# Designing a minibinder against a cytosolic protein from Granulibacter bethesdensis

Target sequence: MHPFRTRPEMSTAPTLLHIISPEDWQNALKEGCYAPPGLEREGFIHLCTPEQLSFVLRLHYPDQDGLLLLSLSADDLSALLRWEVSEPDQPPFPHLYGALRTDHVLSIRPVTPQDRV

Starting binder sequence: NNQKKMEKIIEAMLQILMDILTILMRMLRKLNKSEDEESEEEREEKKRLTRAGQNFTMEMIMILMEMLQELSQ

The two are predicted to dock like this:
Amino acid sequence: MHPFRTRPEMSTAPTLLHIISPEDWQNALKEGCYAPPGLEREGFIHLCTPEQLSFVLRLHYPDQDGLLLLSLSADDLSALLRWEVSEPDQPPFPHLYGALRTDHVLSIRPVTPQDRV
Amino acid sequence: NNQKKMEKIIEAMLQILMDILTILMRMLRKLNKSEDEESEEEREEKKRLTRAGQNFTMEMIMILMEMLQELSQ
């Protein structure tokens, strides 16, 4: 019984996305968490919204095949999540200030050509 | 053509493996939070088996993704 819900809506929590190589995800599964080198350098992991996915793919992954897409719940990550402007003329991007636990990943699928449109 | 048919079959298999991996990740999440009636020993064995399943499933995913990439070129 969850009396705190006010409306019977599907998936009211925002979905966030992360692009990862299969090799990096395989290693993360073995360790239980994902802490890429950029986390140490920048202090956070880059995430994006579904609406930002094609922009990120075009800008940072223009000719890379074989990528995976992780789906995450913003609610699960809220304590470490900051929304920061990182590209001019773009909405703020979600940044995760800490390692990503693999048991916080809701689902995984390949990046497709449709994602890039 | 046969190459496009094979790519579609591999994509379908990949989707199944991704779904299986998602289920295994959800199972481990529940085991990490569970305080049910199972003994700690039984819970740790289930965690070990779930992690082994995740690793095996991911290995199959990587093989299929490599095959798909080769066929797409």
């Amino acid at each position: 019984m969850h009396p705190f819900r006010t409306r019977p809506e599907m998936s009211t929590a925002p979905t966030l996305l992360h692009i990862i190589s299969p090799e990096d995800w395989q290693n993360a599964l073995k360790e239980g968490c994902y802490a890429p080198p950029g986390l140490e350098r920048e202090g956070f992991i880059h995430l994006c919204t579904p609406e930002q996915l094609s922009f990120v793919l075009r800008l940072h992954y223009p000719d890379q095949d074989g990528l995976l897409l992780l789906s995450l719940s913003a609610d699960d990550l809220s304590a470490l999540l900051r929304w920061e402007v990182s590209e001019p003329d773009q909405p703020p991007f979600p940044h995760l200030y800490g390692a990503l636990r693999t048991d916080h990943v809701l689902s995984i699928r390949p990046v497709t050509p449709q994602d890039r449109v | 053509n046969n190459q496009k048919k094979m790519e579609k079959i591999i994509e379908a298999m990949l989707q199944i493996l991704m779904d299986i991996l998602t289920i295994l990740m959800r199972m481990l999440r529940k085991l990490n939070k569970s305080e049910d009636e199972e003994s700690e020993e039984e819970r740790e064995e289930k965690k070990r088996l779930t992690r082994a399943g995740q690793n095996f499933t991911m290995e199959m995913i990587m093989i299929l993704m490599e095959m798909l990439q080769e066929l797409s070129q």

Nothing here is measured in the laboratory; every structure and every effect on binding is a model's prediction.

## 1. Positions 29 and 54

Problem: What does R29->M + Q54->R, one change in each binder helix, do to the starting design?

Solution: Computed binding goes down sharply, and the model cannot place the binder reliably. In the starting design, binder R29 forms a salt bridge with target D76 and a hydrogen bond to the backbone of target D103, while Q54 only grazes target L29. Methionine cannot replace those polar bonds, but either change could be responsible. The starting design remains the template.

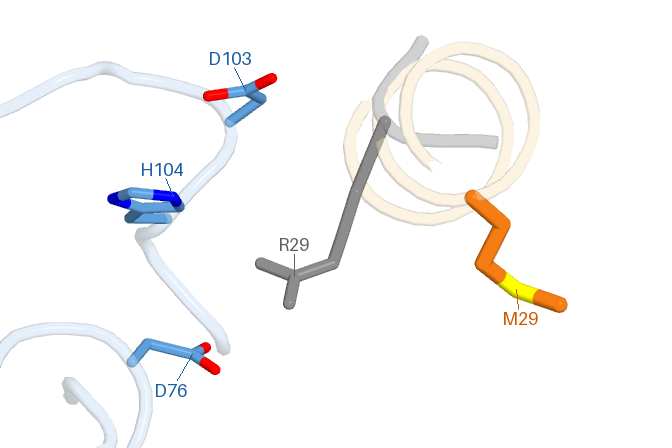
R29->M, overlaid on the earlier pose near target D76, D103 and H104, with the old side chain gray, the new one orange and target residues blue. Throughout, dashed lines are the polar contacts of just the one model drawn; a bond that most other predictions lack is treated as absent in the text.

## 2. Position 28

Problem: How does L28->M, in the first helix, compare with the template?

Solution: Predicted affinity rises. The leucine has no lasting contact with the target, whereas the longer, more flexible methionine just reaches target D103. So light a touch hardly explains the gain. This design becomes the template.

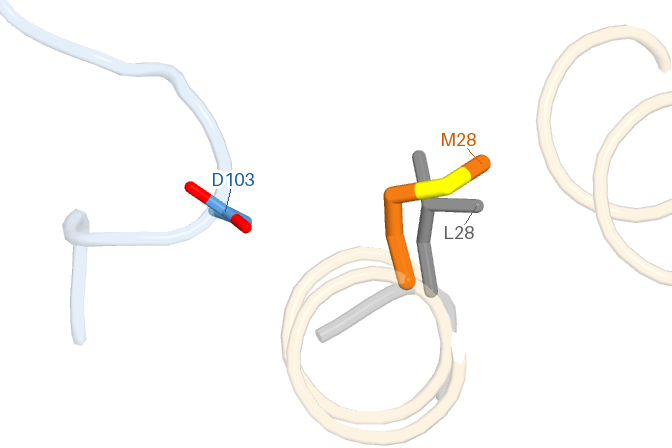
L28->M beside target D103.

## 3. Position 58

Problem: What follows from M58->G in the second helix?

Solution: Predicted affinity falls steeply. Binder M58 lies against target P22, W25, Q26 and L29, while glycine only brushes Q26 and L29. Binder R29 also loses its hydrogen bond to target D103. Removing the side chain probably leaves a hollow in the interface, and glycine may loosen the helix too. M58 stays.

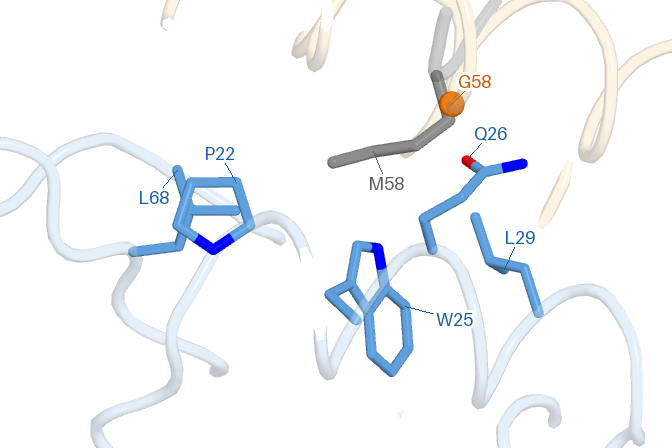
M58->G among target P22, W25, Q26, L29 and L68.

## 4. Positions 21 and 29

Problem: How does the first helix respond to L21->Y + R29->N?

Solution: The pair is expected to reduce affinity greatly, and no dependable pose emerges. In the template, binder L21 rests on target L29, and binder R29 pairs with target D76. Tyrosine may crowd the first site, and asparagine is short and uncharged for the second, but their effects cannot be separated. Neither is kept.

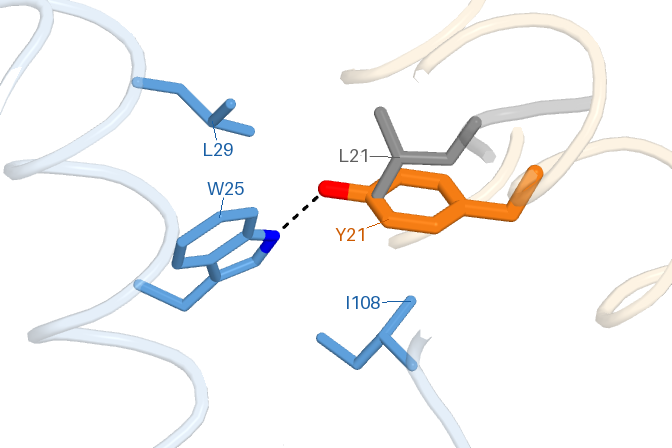
L21->Y near target W25, L29 and I108.

## 5. Positions 18 and 55

Problem: What happens when M18->F + N55->V adds an aromatic ring to the first helix and a branched side chain to the second?

Solution: Computed binding goes up. Binder F18 keeps the methionine's contacts with target I108, R109 and P110 and adds target L68. V55 settles against target L29 and K30, which the asparagine hardly reaches. Binder L21 also gains target I108, and Q54 gains target L29. Fuller nonpolar packing is the likely reason, though neither change can be credited alone. Both enter the template.

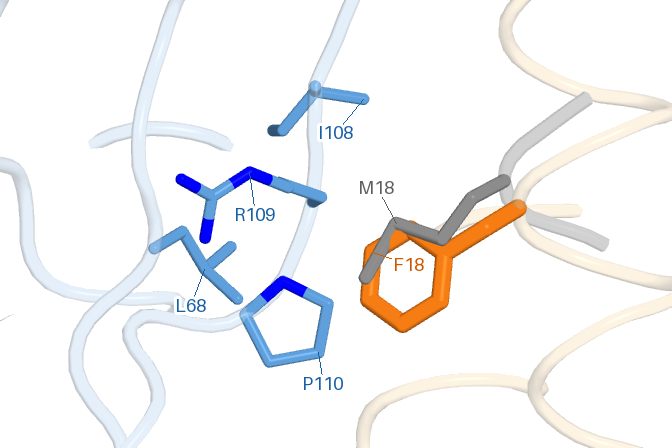
M18->F against target L68, I108, R109 and P110.

## 6. Position 34

Problem: Does S34->N, in the binder's loop, matter?

Solution: Predicted affinity is essentially unchanged. Neither serine nor asparagine holds a contact with the target, and both are small polar residues suited to a loop. The template keeps S34.

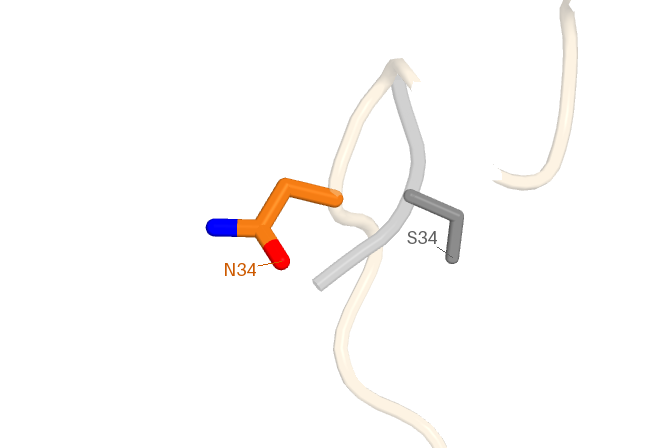
S34->N, with the old binder overlaid on the new pose and no target residue close enough to draw.

## 7. Position 22

Problem: What is the effect of T22->L in the first helix?

Solution: Predicted affinity decreases sharply, and the binder's placement becomes uncertain. The template's T22 sits against S107 on a target strand. A larger side chain may not fit with its present neighbours, but without a reliable pose that is a guess. The change is set aside.

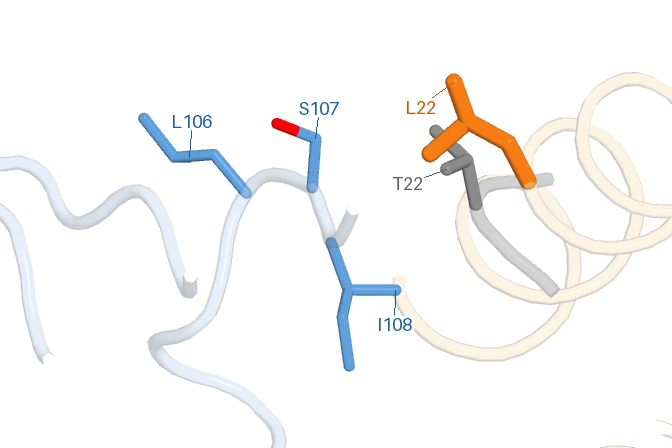
T22->L, overlaid on the earlier pose beside target L106, S107 and I108.

## 8. Positions 18, 21 and 58

Problem: How does the design fare with the polar rings of F18->Y + L21->Y + M58->H?

Solution: Computed binding drops a long way, despite new hydrogen bonds from binder Y21 to target W25 and from binder H58 to the backbone of target P22. Y18 lacks the phenylalanine's contacts with target L68 and I108, and binder T22 leaves target S107. The new bonds may not repay the lost packing and the cost of burying polar groups. L21->Y also appears in design 4, making it a suspect, though it is never tested alone. The template stands.

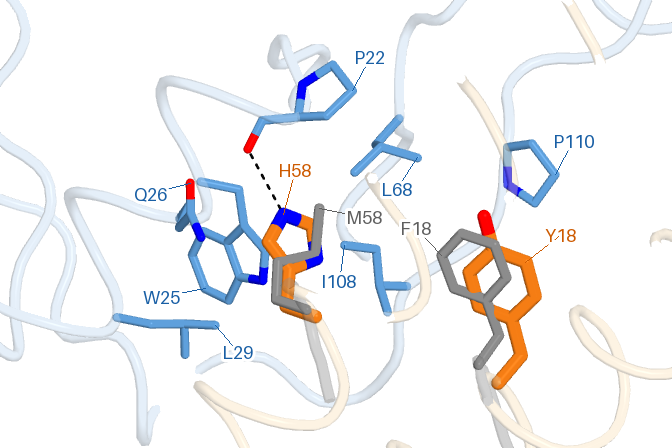
M58->H and F18->Y with target P22, W25, Q26, L29, L68, I108 and P110.

## 9. Positions 22, 25 and 45

Problem: What comes of T22->L + M25->T in the first helix, together with E45->K in the second?

Solution: Predicted affinity increases. Binder L22 lies on target S107, as the threonine does. T25 gives up the methionine's contacts with target W25, V105, S107 and I108 and meets D103 instead, while K45 stays clear of the target. In the second helix, R51 gains target K30, and V55 gains packing and a backbone hydrogen bond with target Q26. Binder R29 loses its hydrogen bond to target D103, and M58 loses target W25.

Since T22->L alone is so costly in design 7, context matters. Shrinking residue 25, one turn away, may make room for leucine, although K45 could contribute. All three changes join the template.

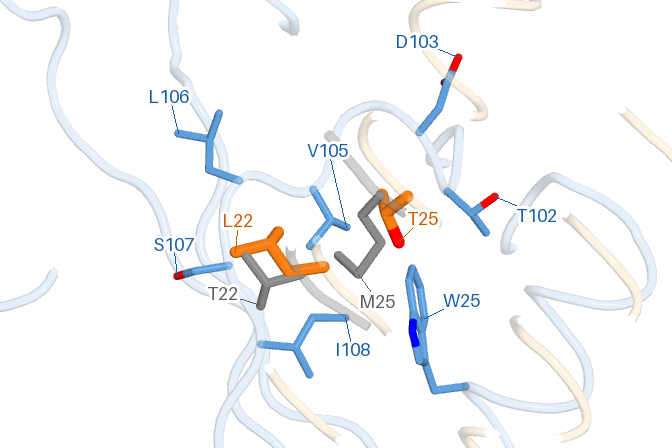
M25->T and T22->L near target W25, D103, V105, S107 and I108.

## 10. Positions 28 and 55

Problem: Where does M28->Y + V55->T, one change per helix, leave the design?

Solution: Predicted affinity falls. Threonine resembles valine in shape but carries a hydroxyl, and binder T55 holds none of the valine's contacts with target Q26, L29 and K30. Y28 loses the light touch on target D103. The binder's R29 salt bridge and its N32 hydrogen bond to target D103 also disappear. Lost packing at 55 is a plausible cause, but the tyrosine may share the blame. Neither is carried forward.

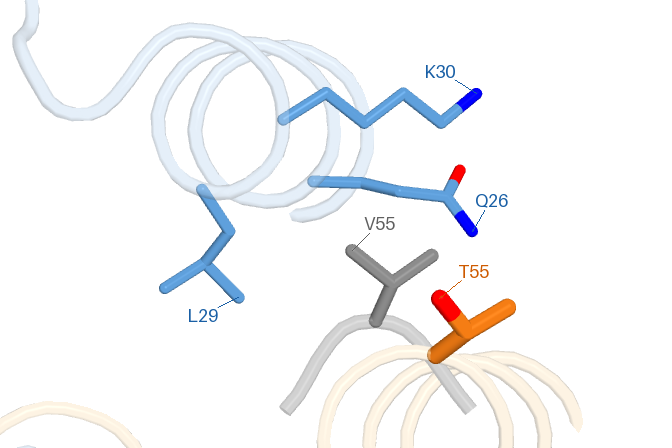
V55->T beside target Q26, L29 and K30.

## 11. Positions 25 and 55

Problem: What do the polar changes T25->Q + V55->S bring?

Solution: They are expected to reduce affinity. Binder Q25 hydrogen-bonds to the backbone of target T102 and V105 and lies against V105 and I108. S55 keeps the backbone hydrogen bond to target Q26 but loses the valine's packing, and binder E59 loses its own bond to Q26. With design 10, this suggests that position 55 prefers a nonpolar side chain, though Q25 may also contribute. The template is retained.

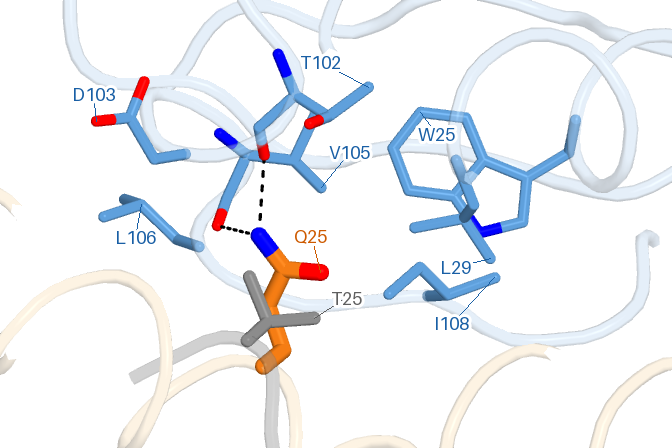
T25->Q near target T102, D103, V105 and I108.

## 12. Positions 57, 62 and 68

Problem: How does T57->I + M62->I + L68->Q, all in the binder's second helix, compare?

Solution: Computed binding holds about level. Binder I62 covers target P22, E23 and Q26 just as methionine does. Binder positions 57 and 68 have no stable target contact before or after, which probably explains their tolerance. The template does not change.

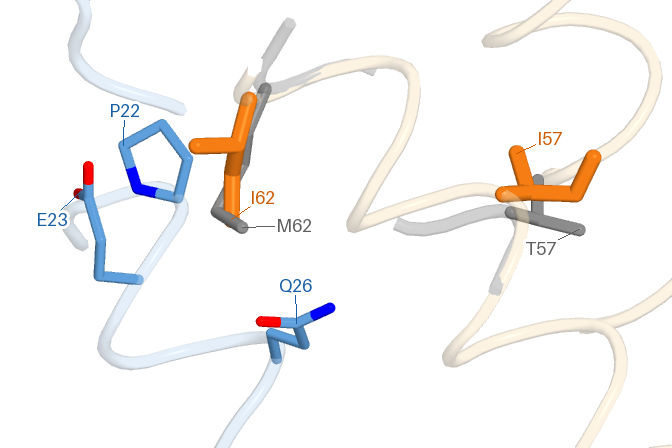
M62->I and T57->I, shown with target P22, E23 and Q26.

## 13. Positions 22 and 28

Problem: What happens to the first helix with L22->F + M28->L?

Solution: Predicted affinity decreases. Binder F22 still rests on target S107 and L28 now leans on target D103, but binder T25 and R29 lose their packing against D103. The ring may be too bulky here. However, M28->L reverses the gain of design 2, so it could also account for the loss. The template keeps L22 and M28.

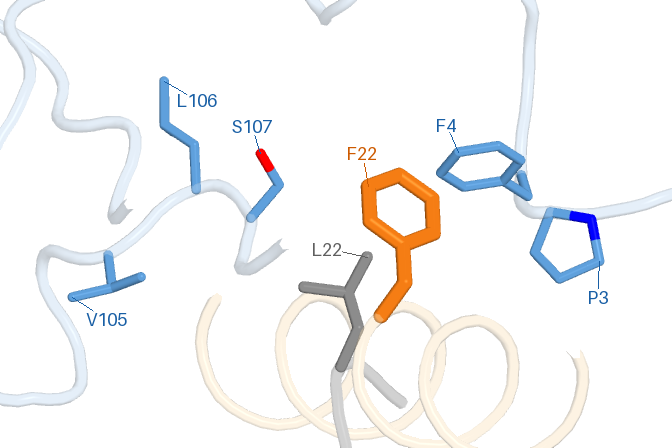
L22->F near target P3, F4, V105, L106 and S107.

## 14. Position 51

Problem: What does exchanging one positive side chain for another, R51->K, do in the second helix?

Solution: Predicted affinity barely moves. Both binder residues lie along target K30, and lysine adds a hydrogen bond to its backbone. That bond may be worth little because water competes for it. R51 remains.

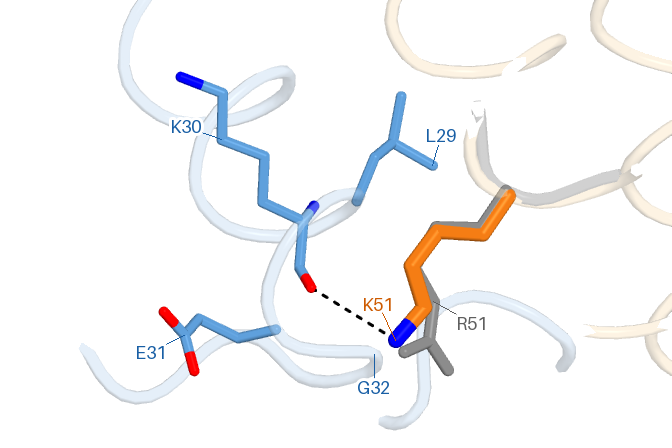
R51->K near target L29, K30, E31 and G32.

## 15. Positions 7 and 62

Problem: What is the result of E7->K + M62->I, one change in each helix?

Solution: Computed binding stays much the same. Binder position 7 makes no steady target contact with either charge, and I62 again preserves the packing on target P22, E23 and Q26. Neither change is adopted.

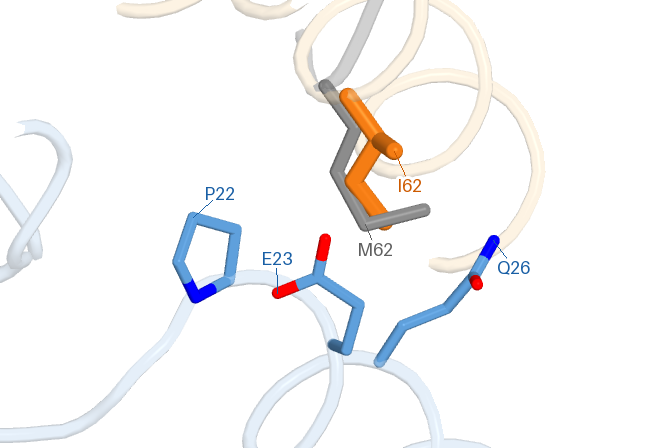
M62->I against target P22, E23 and Q26.

## 16. Positions 22 and 54

Problem: How does the design respond to L22->K in the first helix + Q54->V in the second?

Solution: Computed binding goes down steeply. Binder K22 loses the leucine's contact with target S107, while V54 meets target L29 as glutamine does. Binder F18 also slips off target I108, and T25 and R29 stop packing against target D103. The losses cluster on the first helix, pointing to the charged lysine without proving it responsible. The template is unaltered.

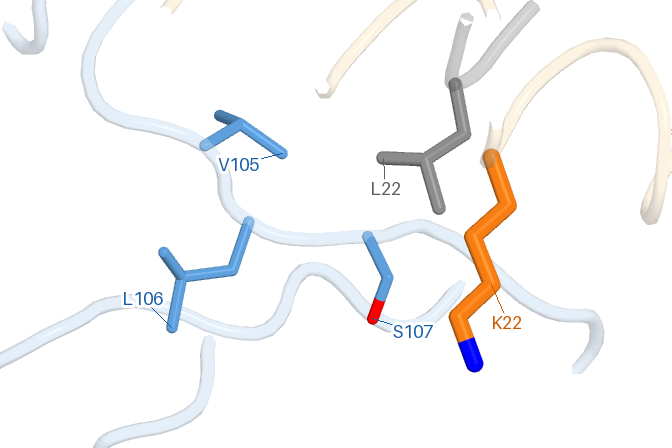
L22->K beside target V105, L106 and S107.

## 17. Positions 28 and 29

Problem: What follows when neighbours in the first helix change together, M28->Q + R29->L?

Solution: Predicted affinity is about the same. Binder L29 cannot form the salt bridge with target D76, but it still rests on target D103, as Q28 now does. The bridge therefore seems dispensable here, perhaps because the glutamine compensates. This cautions against blaming designs 1 and 4 on the missing arginine alone. The template keeps M28 and R29.

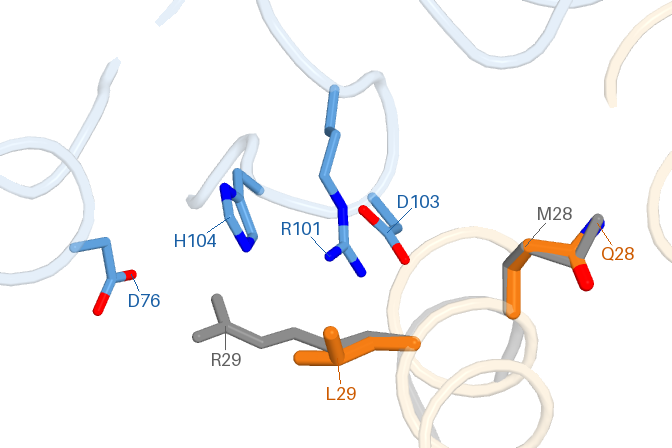
R29->L and M28->Q near target D76, R101, D103 and H104.

## 18. Position 62

Problem: What does M62->I do by itself?

Solution: Predicted affinity shows no clear shift. Either binder side chain covers target P22, E23 and Q26. Elsewhere, gains and losses appear to cancel: binder R29 regains its hydrogen bond to target D103, for example, while M58 loses target L29. The template keeps M62.

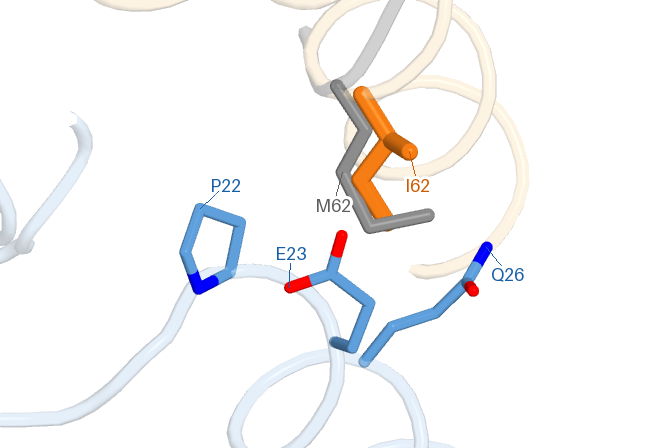
M62->I alone, facing target P22, E23 and Q26.

## The final design and what the target wants

Design 9 is the best overall, with a confidently modelled interface and predicted affinity far above the start. It carries M18->F + T22->L + M25->T + L28->M + E45->K + N55->V.

Final binder sequence: NNQKKMEKIIEAMLQILFDILLILTRMMRKLNKSEDEESEEEREKKKRLTRAGQVFTMEMIMILMEMLQELSQ

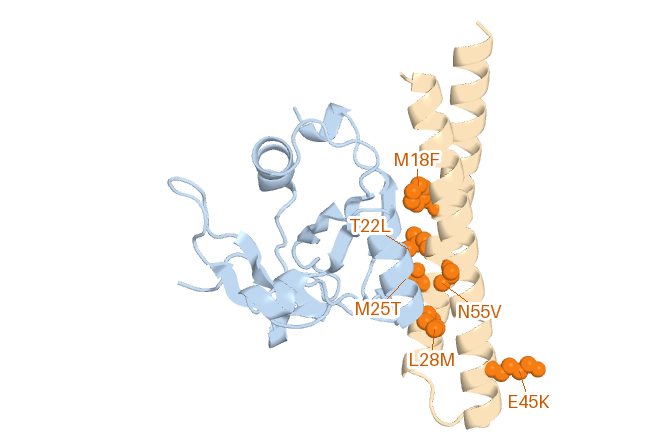
The whole final complex, with the target pale blue, the binder pale orange and side chains that differ from the start as orange spheres.

The predictions favor a mainly nonpolar interface spread over both binder helices. On the first, they favor F18 against target L68, I108 and P110, L21 against target I108, and L22 against target S107 when accompanied by the small T25. Methionine is preferred to leucine at binder position 28. Binder R29 and N32 supply polar contacts to target D76 and D103, though the salt bridge can be traded away alongside Q28.

On the second helix, they favor nonpolar V55 against target Q26, L29 and K30, and a substantial side chain, M58, against target P22, Q26, L29 and L68. Binder Q54, E59 and M65 complete this face. Position 62 accepts methionine or isoleucine, and position 51 arginine or lysine.

The clearest things to avoid are glycine at binder position 58 and L22 introduced alone beside M25. On the weaker evidence of combined changes, the predictions also disfavor polar rings at 18, 21 and 58, lysine or phenylalanine at 22, and serine or threonine at 55. Extra hydrogen bonds do not raise predicted affinity in the designs that give up this nonpolar packing.